# Nanobody substitutions against HypA

The target is the hydrogenase maturation factor HypA from Desulfovibrionaceae.

Target sequence: MHEISLMSDIMRIATEELVRHGGRRLTLVRVRYGVLNQIVPDAMRMAFDAFIAGTPHEGAALELKEEPLRLRCRGCGKEREAASREEMFRPCPSCGKFAGFECRAGDGIFLDHLEAE

Starting nanobody, numbered sequentially along the chain: EVQLVESGGGLVQPGGSLRLSCTASGMIYNIFSMGWYRQAPGNQRELAATISSSGLQIYADSVKGRFTISRDKNTVYLQMNSLKPEDTAVYYCHLRERGPGGTPVDYWGQGTQVTVSS

Backbone model:
């Protein structure tokens, strides 16, 4: 499952960083993800809870933040929030050109911050 | 055994951009992550950015919003925009392999110099 595999990566990296810095217990994990990544927040929380259960990290918080899709027109450079991925296949509403779009936000999964003690 | 070849470093003015690339070759069992660490003179090597096999991206606070990591198979890229003199360092490609039985193995490139100066 996508969320379980992702949380496995998060927890492995977080615990490795914890050990490197001499910490004993995670207290906060902050993950930011794009709307295009189709993350199910409840599945992420369930996976997180399963990974910390019975470990020193029990009680740690998981913060999840979803980013909206933002597109920049390759023709005119204007950025806008897009309702869906399908807008990438239409002419730019600002300049009317079919120059394509660069995705500026809303596609990517990030481990933003860790706290530990 | 596993070899990492970096390219794309160089000299650039503040505000400029560079794109680093690193290709892994040899016998690779299971890639856990690929990324970039950097070391300025007199400092310890520090993480700049890494991307895991599941697509999880991690950035140092000092580069967030300016650097973008991406991976295509055995090649990892670092797009560095809005470069500052503080970004001057040797950038090392890093690969962490998930070995048999879960034993982690780390591989490092030889490093590529990035210099940001007016």
């Amino acid at each position: 499952m996508h969320e379980i595999s992702l949380m496995s990566d998060i927890m492995r990296i977080a615990t490795e960083e914890l050990v490197r810095h001499g910490g004993r217990r995670l207290t906060l994990v902050r993950v930011r993800y794009g709307v295009l990544n189709q993350i199910v927040p409840d599945a992420m929380r369930m996976a997180f809870d399963a990974f910390i259960a019975g470990t020193p990290h029990e009680g740690a918080a998981l913060e999840l933040k979803e980013e909206p899709l933002r597109l920049r027109c390759r023709g005119c450079g204007k950025e806008r929030e897009a309702a869906s991925r399908e807008e990438m296949f239409r002419p730019c509403p600002s300049c009317g050109k079919f120059a394509g779009f660069e995705c500026r936000a809303g596609d990517g999964i990030f481990l933003d911050h860790l706290e530990a003690e | 055994e596993v070899q990492l070849v970096e390219s794309g470093g160089g000299l650039v003015q503040p505000g400029g951009s560079l794109r680093l690339s690193c290709t892994a070759s040899g016998m690779i069992y299971n890639i856990f992550s690929m990324g970039w660490y950097r070391q300025a003179p007199g400092n310890q090597r520090e993480l700049a950015a890494t991307i895991s096999s599941s697509g999880l991206q991690i950035y140092a606070d000092s580069v967030k919003g300016r650097f973008t990591i991406s991976r295509d198979k055995n090649t990892v890229y670092l797009q560095m925009n809005s470069l500052k003199p503080e970004d001057t360092a040797v950038y090392y490609c890093h690969l962490r392999e998930r070995g048999p039985g879960g034993t982690p193995v780390d591989y490092w490139g030889q490093g590529t110099q990035v210099t940001v100066s007016s």

All structures and binding effects here are model predictions, and experiments might show something different.

## Trial 1: F32->N and S54->I

The parent, meaning the best design so far, is the starting nanobody. Its F32 in CDR1 lies against target R12, while S54 in CDR2 touches target L6 and hydrogen-bonds to target D9. The variant ranks far lower and has no reliable pose. Isoleucine lacks serine's hydroxyl and asparagine offers less packing surface than phenylalanine, so either could be responsible.

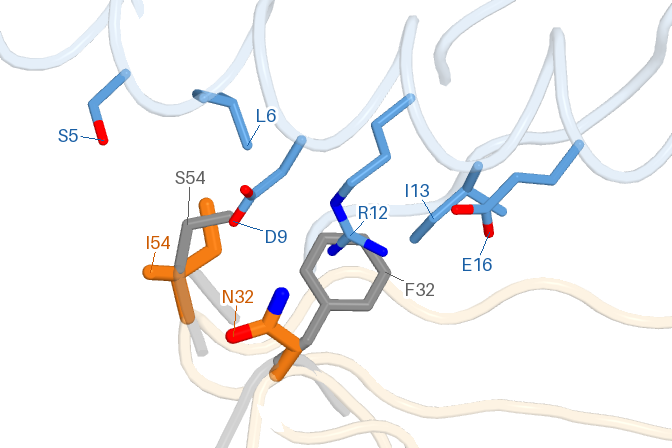
S54->I and F32->N near target L6, D9 and R12, with old side chains in gray, new ones in orange and target residues in blue. In every panel, a dashed line is a polar contact in that particular model; a bond that most other predictions lack is treated as absent in the text.

## Trial 2: S52->R and S53->D

In CDR2, S52 packs and hydrogen-bonds with target D9, which S53 only grazes. Predicted affinity decreases sharply, and the complex cannot be modelled with confidence. Arginine may be too long for this close contact despite its complementary charge, and the new aspartate may repel target D9.

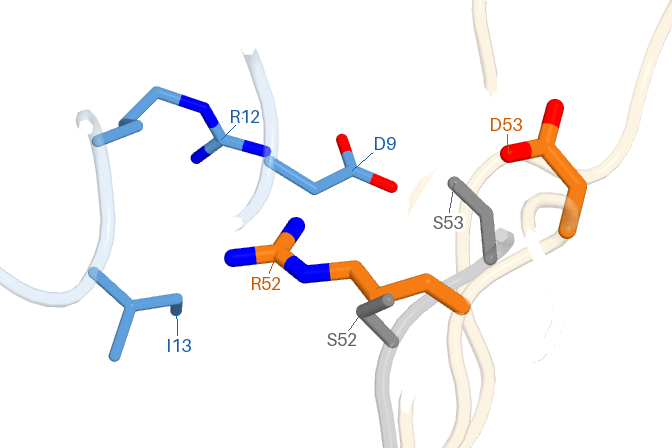
S52->R and S53->D beside target D9, R12 and I13.

## Trial 3: S52->F and L56->V

Binder S52 bonds to target D9. L56, also in CDR2, bridges the target's helix (L6, D9, I10) and strand (I109, F110, L111). This pair ranks far below the parent, with no dependable pose. Phenylalanine cannot replace the serine's hydrogen bond, and valine may be too short to span the largely hydrophobic groove.

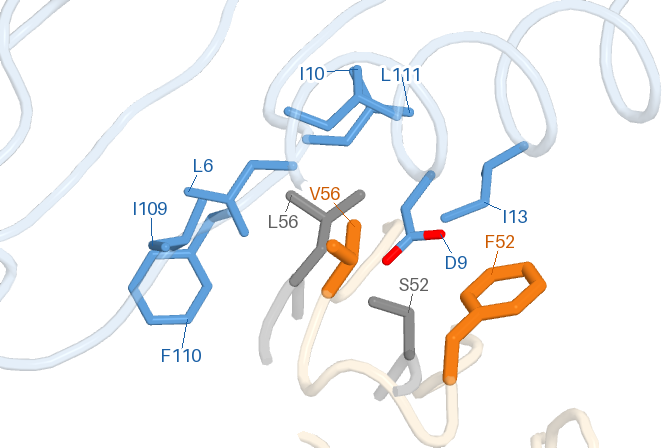
L56->V and S52->F with target D9, I10, I109 and L111.

## Trial 4: L56->T and Q57->E

Next to the groove-filling L56, binder Q57 rests on target F110 and pairs backbone to backbone with target I109 and L111. Predicted affinity decreases steeply, and the binder's placement becomes uncertain. Threonine is probably too small and polar for the groove. Glutamate could keep the backbone bonds, but would bring charge to a hydrophobic strand.

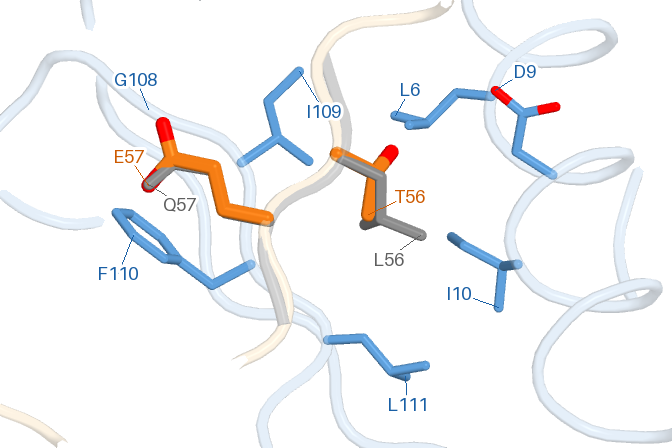
L56->T and Q57->E, laid onto the parent's pose, near target I10, I109, F110 and L111.

## Trial 5: S52->H and R96->H

Binder S52 hydrogen-bonds to target D9, and R96 in CDR3 forms a salt bridge with target E16. The variant ranks lower. H52 leans on target I13 instead of bonding to D9, binder S54 loses its backbone bond to D9, and H96 makes no lasting contact. Disturbed bonding around D9 is a plausible cause, though the lost salt bridge may contribute.

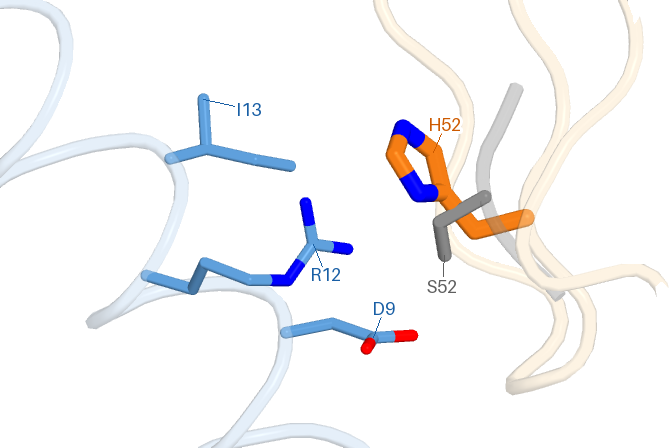
S52->H with target D9, R12 and I13.

## Trial 6: S52->N and S54->Y

Both CDR2 serines hydrogen-bond to target D9, and S54 also meets target L6. The result ranks much lower, without a trustworthy pose. Both replacements can donate hydrogen bonds, so size and geometry may matter here as much as polarity.

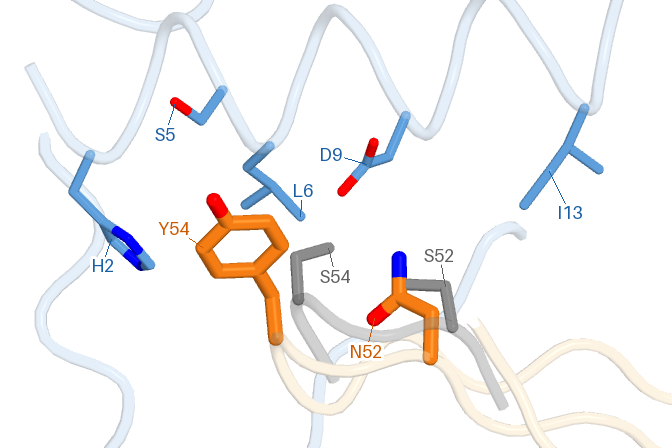
S54->Y and S52->N facing target S5, L6 and D9.

## Trial 7: F32->E and L56->T

Binder F32 covers target R12, and L56 sits between the target's helix and strand. There is a large decrease in predicted affinity, and no convincing pose emerges. Glutamate should suit a neighboring arginine, so suspicion falls on threonine, which also appears in trial 4.

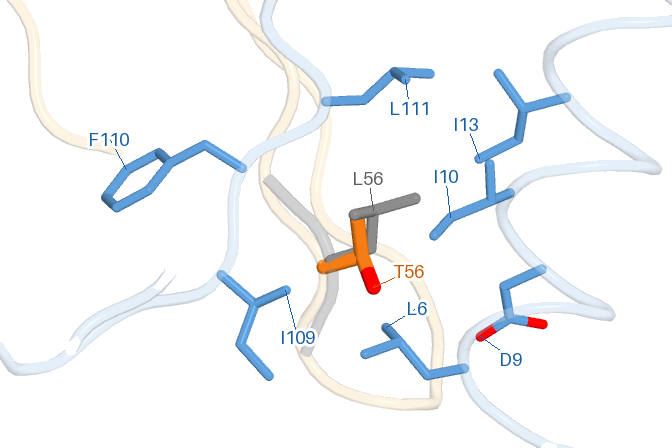
L56->T, laid onto the parent's pose, among target L6, I10, I109 and L111.

## Trial 8: Q57->E and R98->K

Binder Q57 runs along the target strand at I109 to L111, while R98 in CDR3 lies near the like-charged target R12. The pair ranks far lower and cannot be placed reliably. Lysine preserves the positive charge, making E57 the likelier cause, although neither substitution is tested alone.

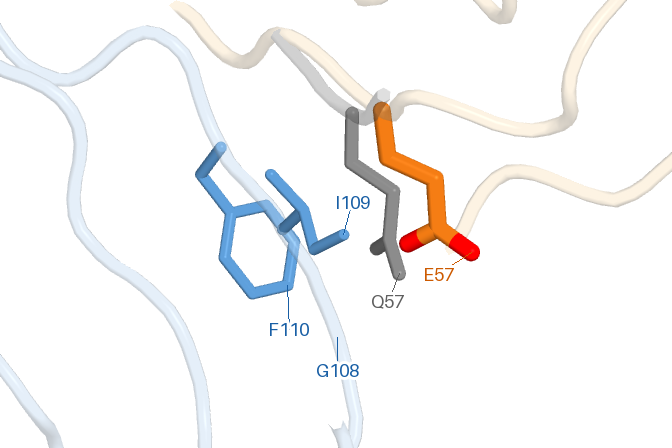
Q57->E alongside target G108, I109 and F110.

## Trial 9: F32->E and Y59->R

Binder F32 contacts target R12, and Y59 in CDR2 contacts target F110. Predicted affinity increases, and this variant becomes the parent.

E32 keeps the packing on target R12 and adds a salt bridge, though it sits near the acidic target E16. R59 still touches target F110. Binder K64 and R98 gain salt bridges to target D112 and E16 respectively, and S54 reaches target S5, while S52 stops packing on target D9 and L56 on target L6. Better charge matching is a likely explanation, but the credit is shared. The result also points to T56 as the problem in trial 7.

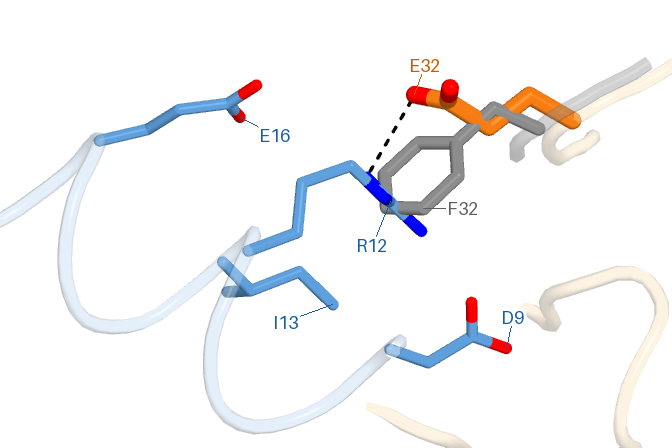
F32->E with target D9, R12, I13 and E16.

## Trial 10: S54->K and I58->P

Binder S54 touches target S5 and L6 and bonds to D9, while I58 in CDR2 lies on target I13 and L111. The variant falls far lower in rank, with no credible pose. Proline may distort the backbone beside the strand pairing, and lysine may fit poorly against the helix.

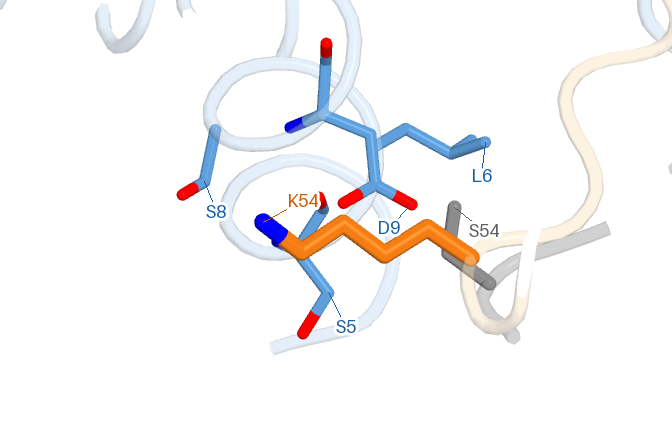
S54->K, laid onto the parent's pose, near target S5, L6, S8 and D9.

## Trial 11: I58->F and R96->I

Binder I58 packs against target I13 and L111. R96 bridges to target E16 but is also close to the positive target R12. This combination ranks higher and is carried forward as the parent.

F58 keeps isoleucine's partners and extends to target E17, while I96 packs against target R12. Binder Y37 gains a hydrogen bond to target E16, S52 regains its packing on D9, and R59 leaves target F110. Binder E32 is now near target D9 rather than E16. Fuller packing and less repulsion around target R12 may both help. The R96 salt bridge appears dispensable.

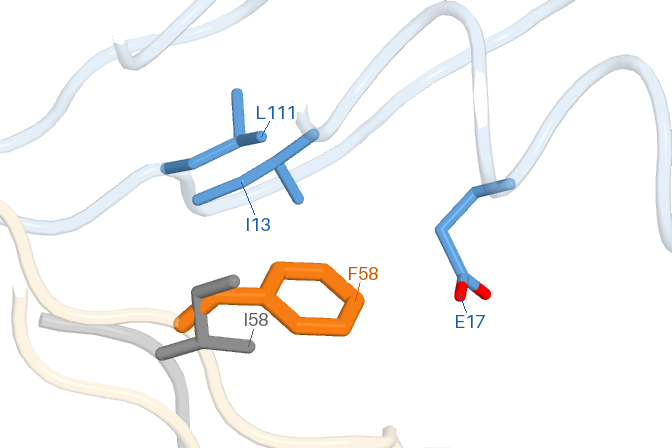
I58->F against target I13, E17 and L111.

## Trial 12: S33->Y and F58->W

Binder S33 in CDR1 only brushes target R12, and F58 covers target I13, E17 and L111. Predicted affinity decreases greatly. W58 keeps the same partners, and Y33 packs against target D9, R12 and I13 and bonds to the D9 backbone. Binder Y37 loses its bond to target E16, and R98 again approaches target R12. These contacts do not explain so large a drop, though the bigger rings may crowd the helix.

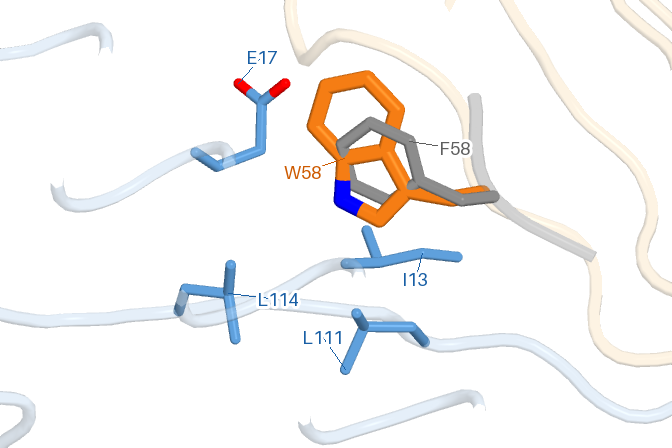
F58->W with target I13, E17, L111 and L114.

## Trial 13: S54->N and G55->R

Binder S54 touches target L6 and bonds to D9, while its CDR2 neighbor G55 hardly meets target I109. The ranking is essentially unchanged, so the parent stays. N54 hydrogen-bonds to target S5 and D9, and R55 forms a salt bridge with target D107. A compact polar residue seems acceptable at 54. The added bonds may only offset the costs of shedding water and giving up glycine's flexibility.

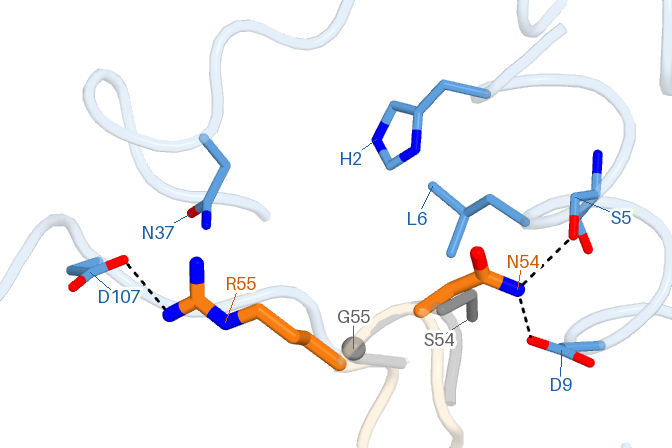
S54->N and G55->R near target S5, L6, D9 and D107.

## Trial 14: T50->L and L56->M

In CDR2, T50 touches target I13, and L56 contacts target D9, I10 and the strand from I109 to L111. The variant ranks below the parent. L50 still meets target I13, but M56 touches only the target helix, at D9, I10 and I13. Binder Y37 also loses its bond to target E16. Losing the strand contacts suggests that leucine's shape matters beyond its hydrophobicity, although L50 may share the blame.

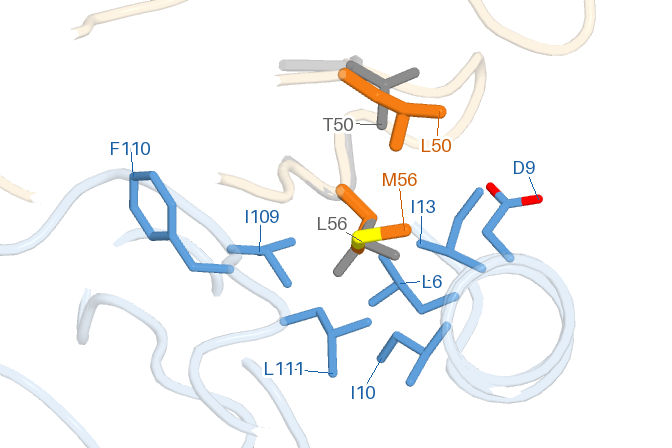
L56->M and T50->L with target I10, I13, I109 and L111.

## Trial 15: S33->R and R59->Y

Binder S33 has only a glancing contact with target R12, and R59 sits near another positive residue, the target's R32. Predicted affinity increases, making this the new parent.

R33 lies across target I13 and forms a salt bridge with target E16, which loses its bond to binder Y37. The restored Y59 packs on target F110, and binder R98 packs against target R12 despite their like charges. Arginine probably suits position 33 because its flexible stem covers a hydrophobic residue while its tip reaches an acid. Removing the repulsion at 59 may help too.

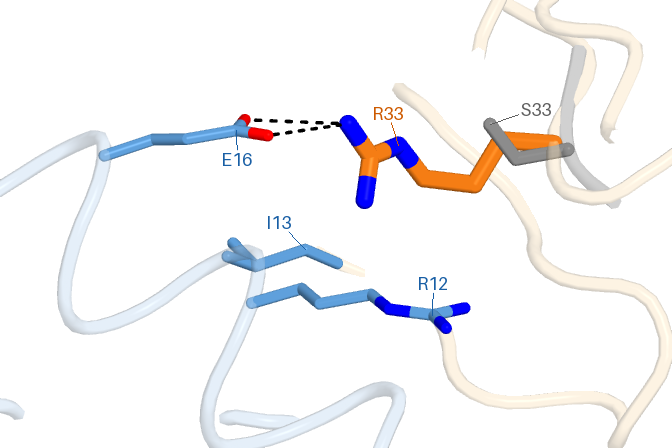
S33->R beside target R12, I13 and E16.

## Trial 16: R33->S and L56->T

Binder R33 engages target I13 and E16, and L56 spans the groove from target L6 to L111. The variant ranks far lower, and the parent is retained. S33 scarcely reaches target R12, binder R98 loses its packing there, and T56 touches only target I109. Earlier parents tolerate S33, whereas every T56 variant fares badly, so the emptied groove is probably the larger cost.

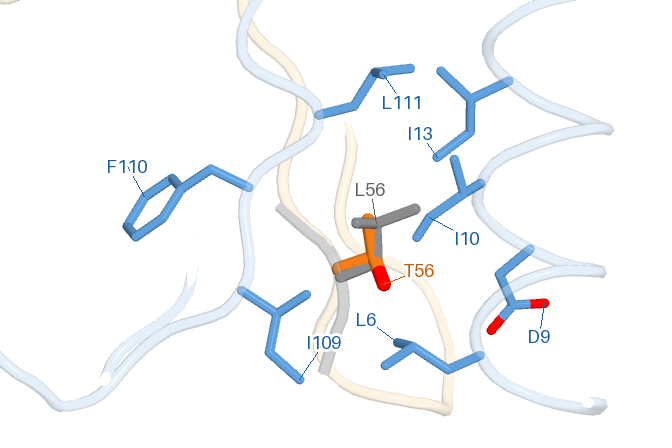
L56->T among target L6, D9, I10, I109, F110 and L111.

## Final design

The best design comes from trial 15. It carries F32->E, S33->R, I58->F and R96->I, with position 59 back to tyrosine. It ranks far higher than the start, and its interface is predicted with confidence.

Final sequence: EVQLVESGGGLVQPGGSLRLSCTASGMIYNIERMGWYRQAPGNQRELAATISSSGLQFYADSVKGRFTISRDKNTVYLQMNSLKPEDTAVYYCHLIERGPGGTPVDYWGQGTQVTVSS

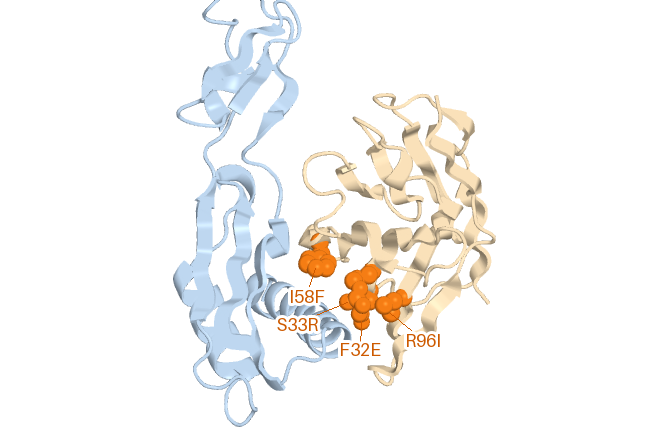
The final complex, with the target in pale blue, the binder in pale orange and side chains that differ from the start as orange spheres.

## What the predictions favor

CDR2 carries the core of the modelled interface. The predictions favor leucine at binder 56, between the target's helix and strand, and small hydrogen-bond donors facing target D9: serine at 52, and serine or possibly asparagine at 54. Binder Q57 pairs with the strand backbone, F58 covers target I13 and L111, Y59 rests on target F110, and framework K64 bonds to the backbone of target D112.

Along the helix, the favored pattern is complementary charge, with binder E32 opposite target R12 and R33 opposite target E16, accompanied by a neutral isoleucine at 96.

The predictions argue against replacing S52 or L56, and against bulky residues at 54. Glutamate at 57, proline or tryptophan at 58 and tyrosine at 33 also occur only in lower-ranking variants. All substitutions are tested in pairs, so these individual preferences remain inferences.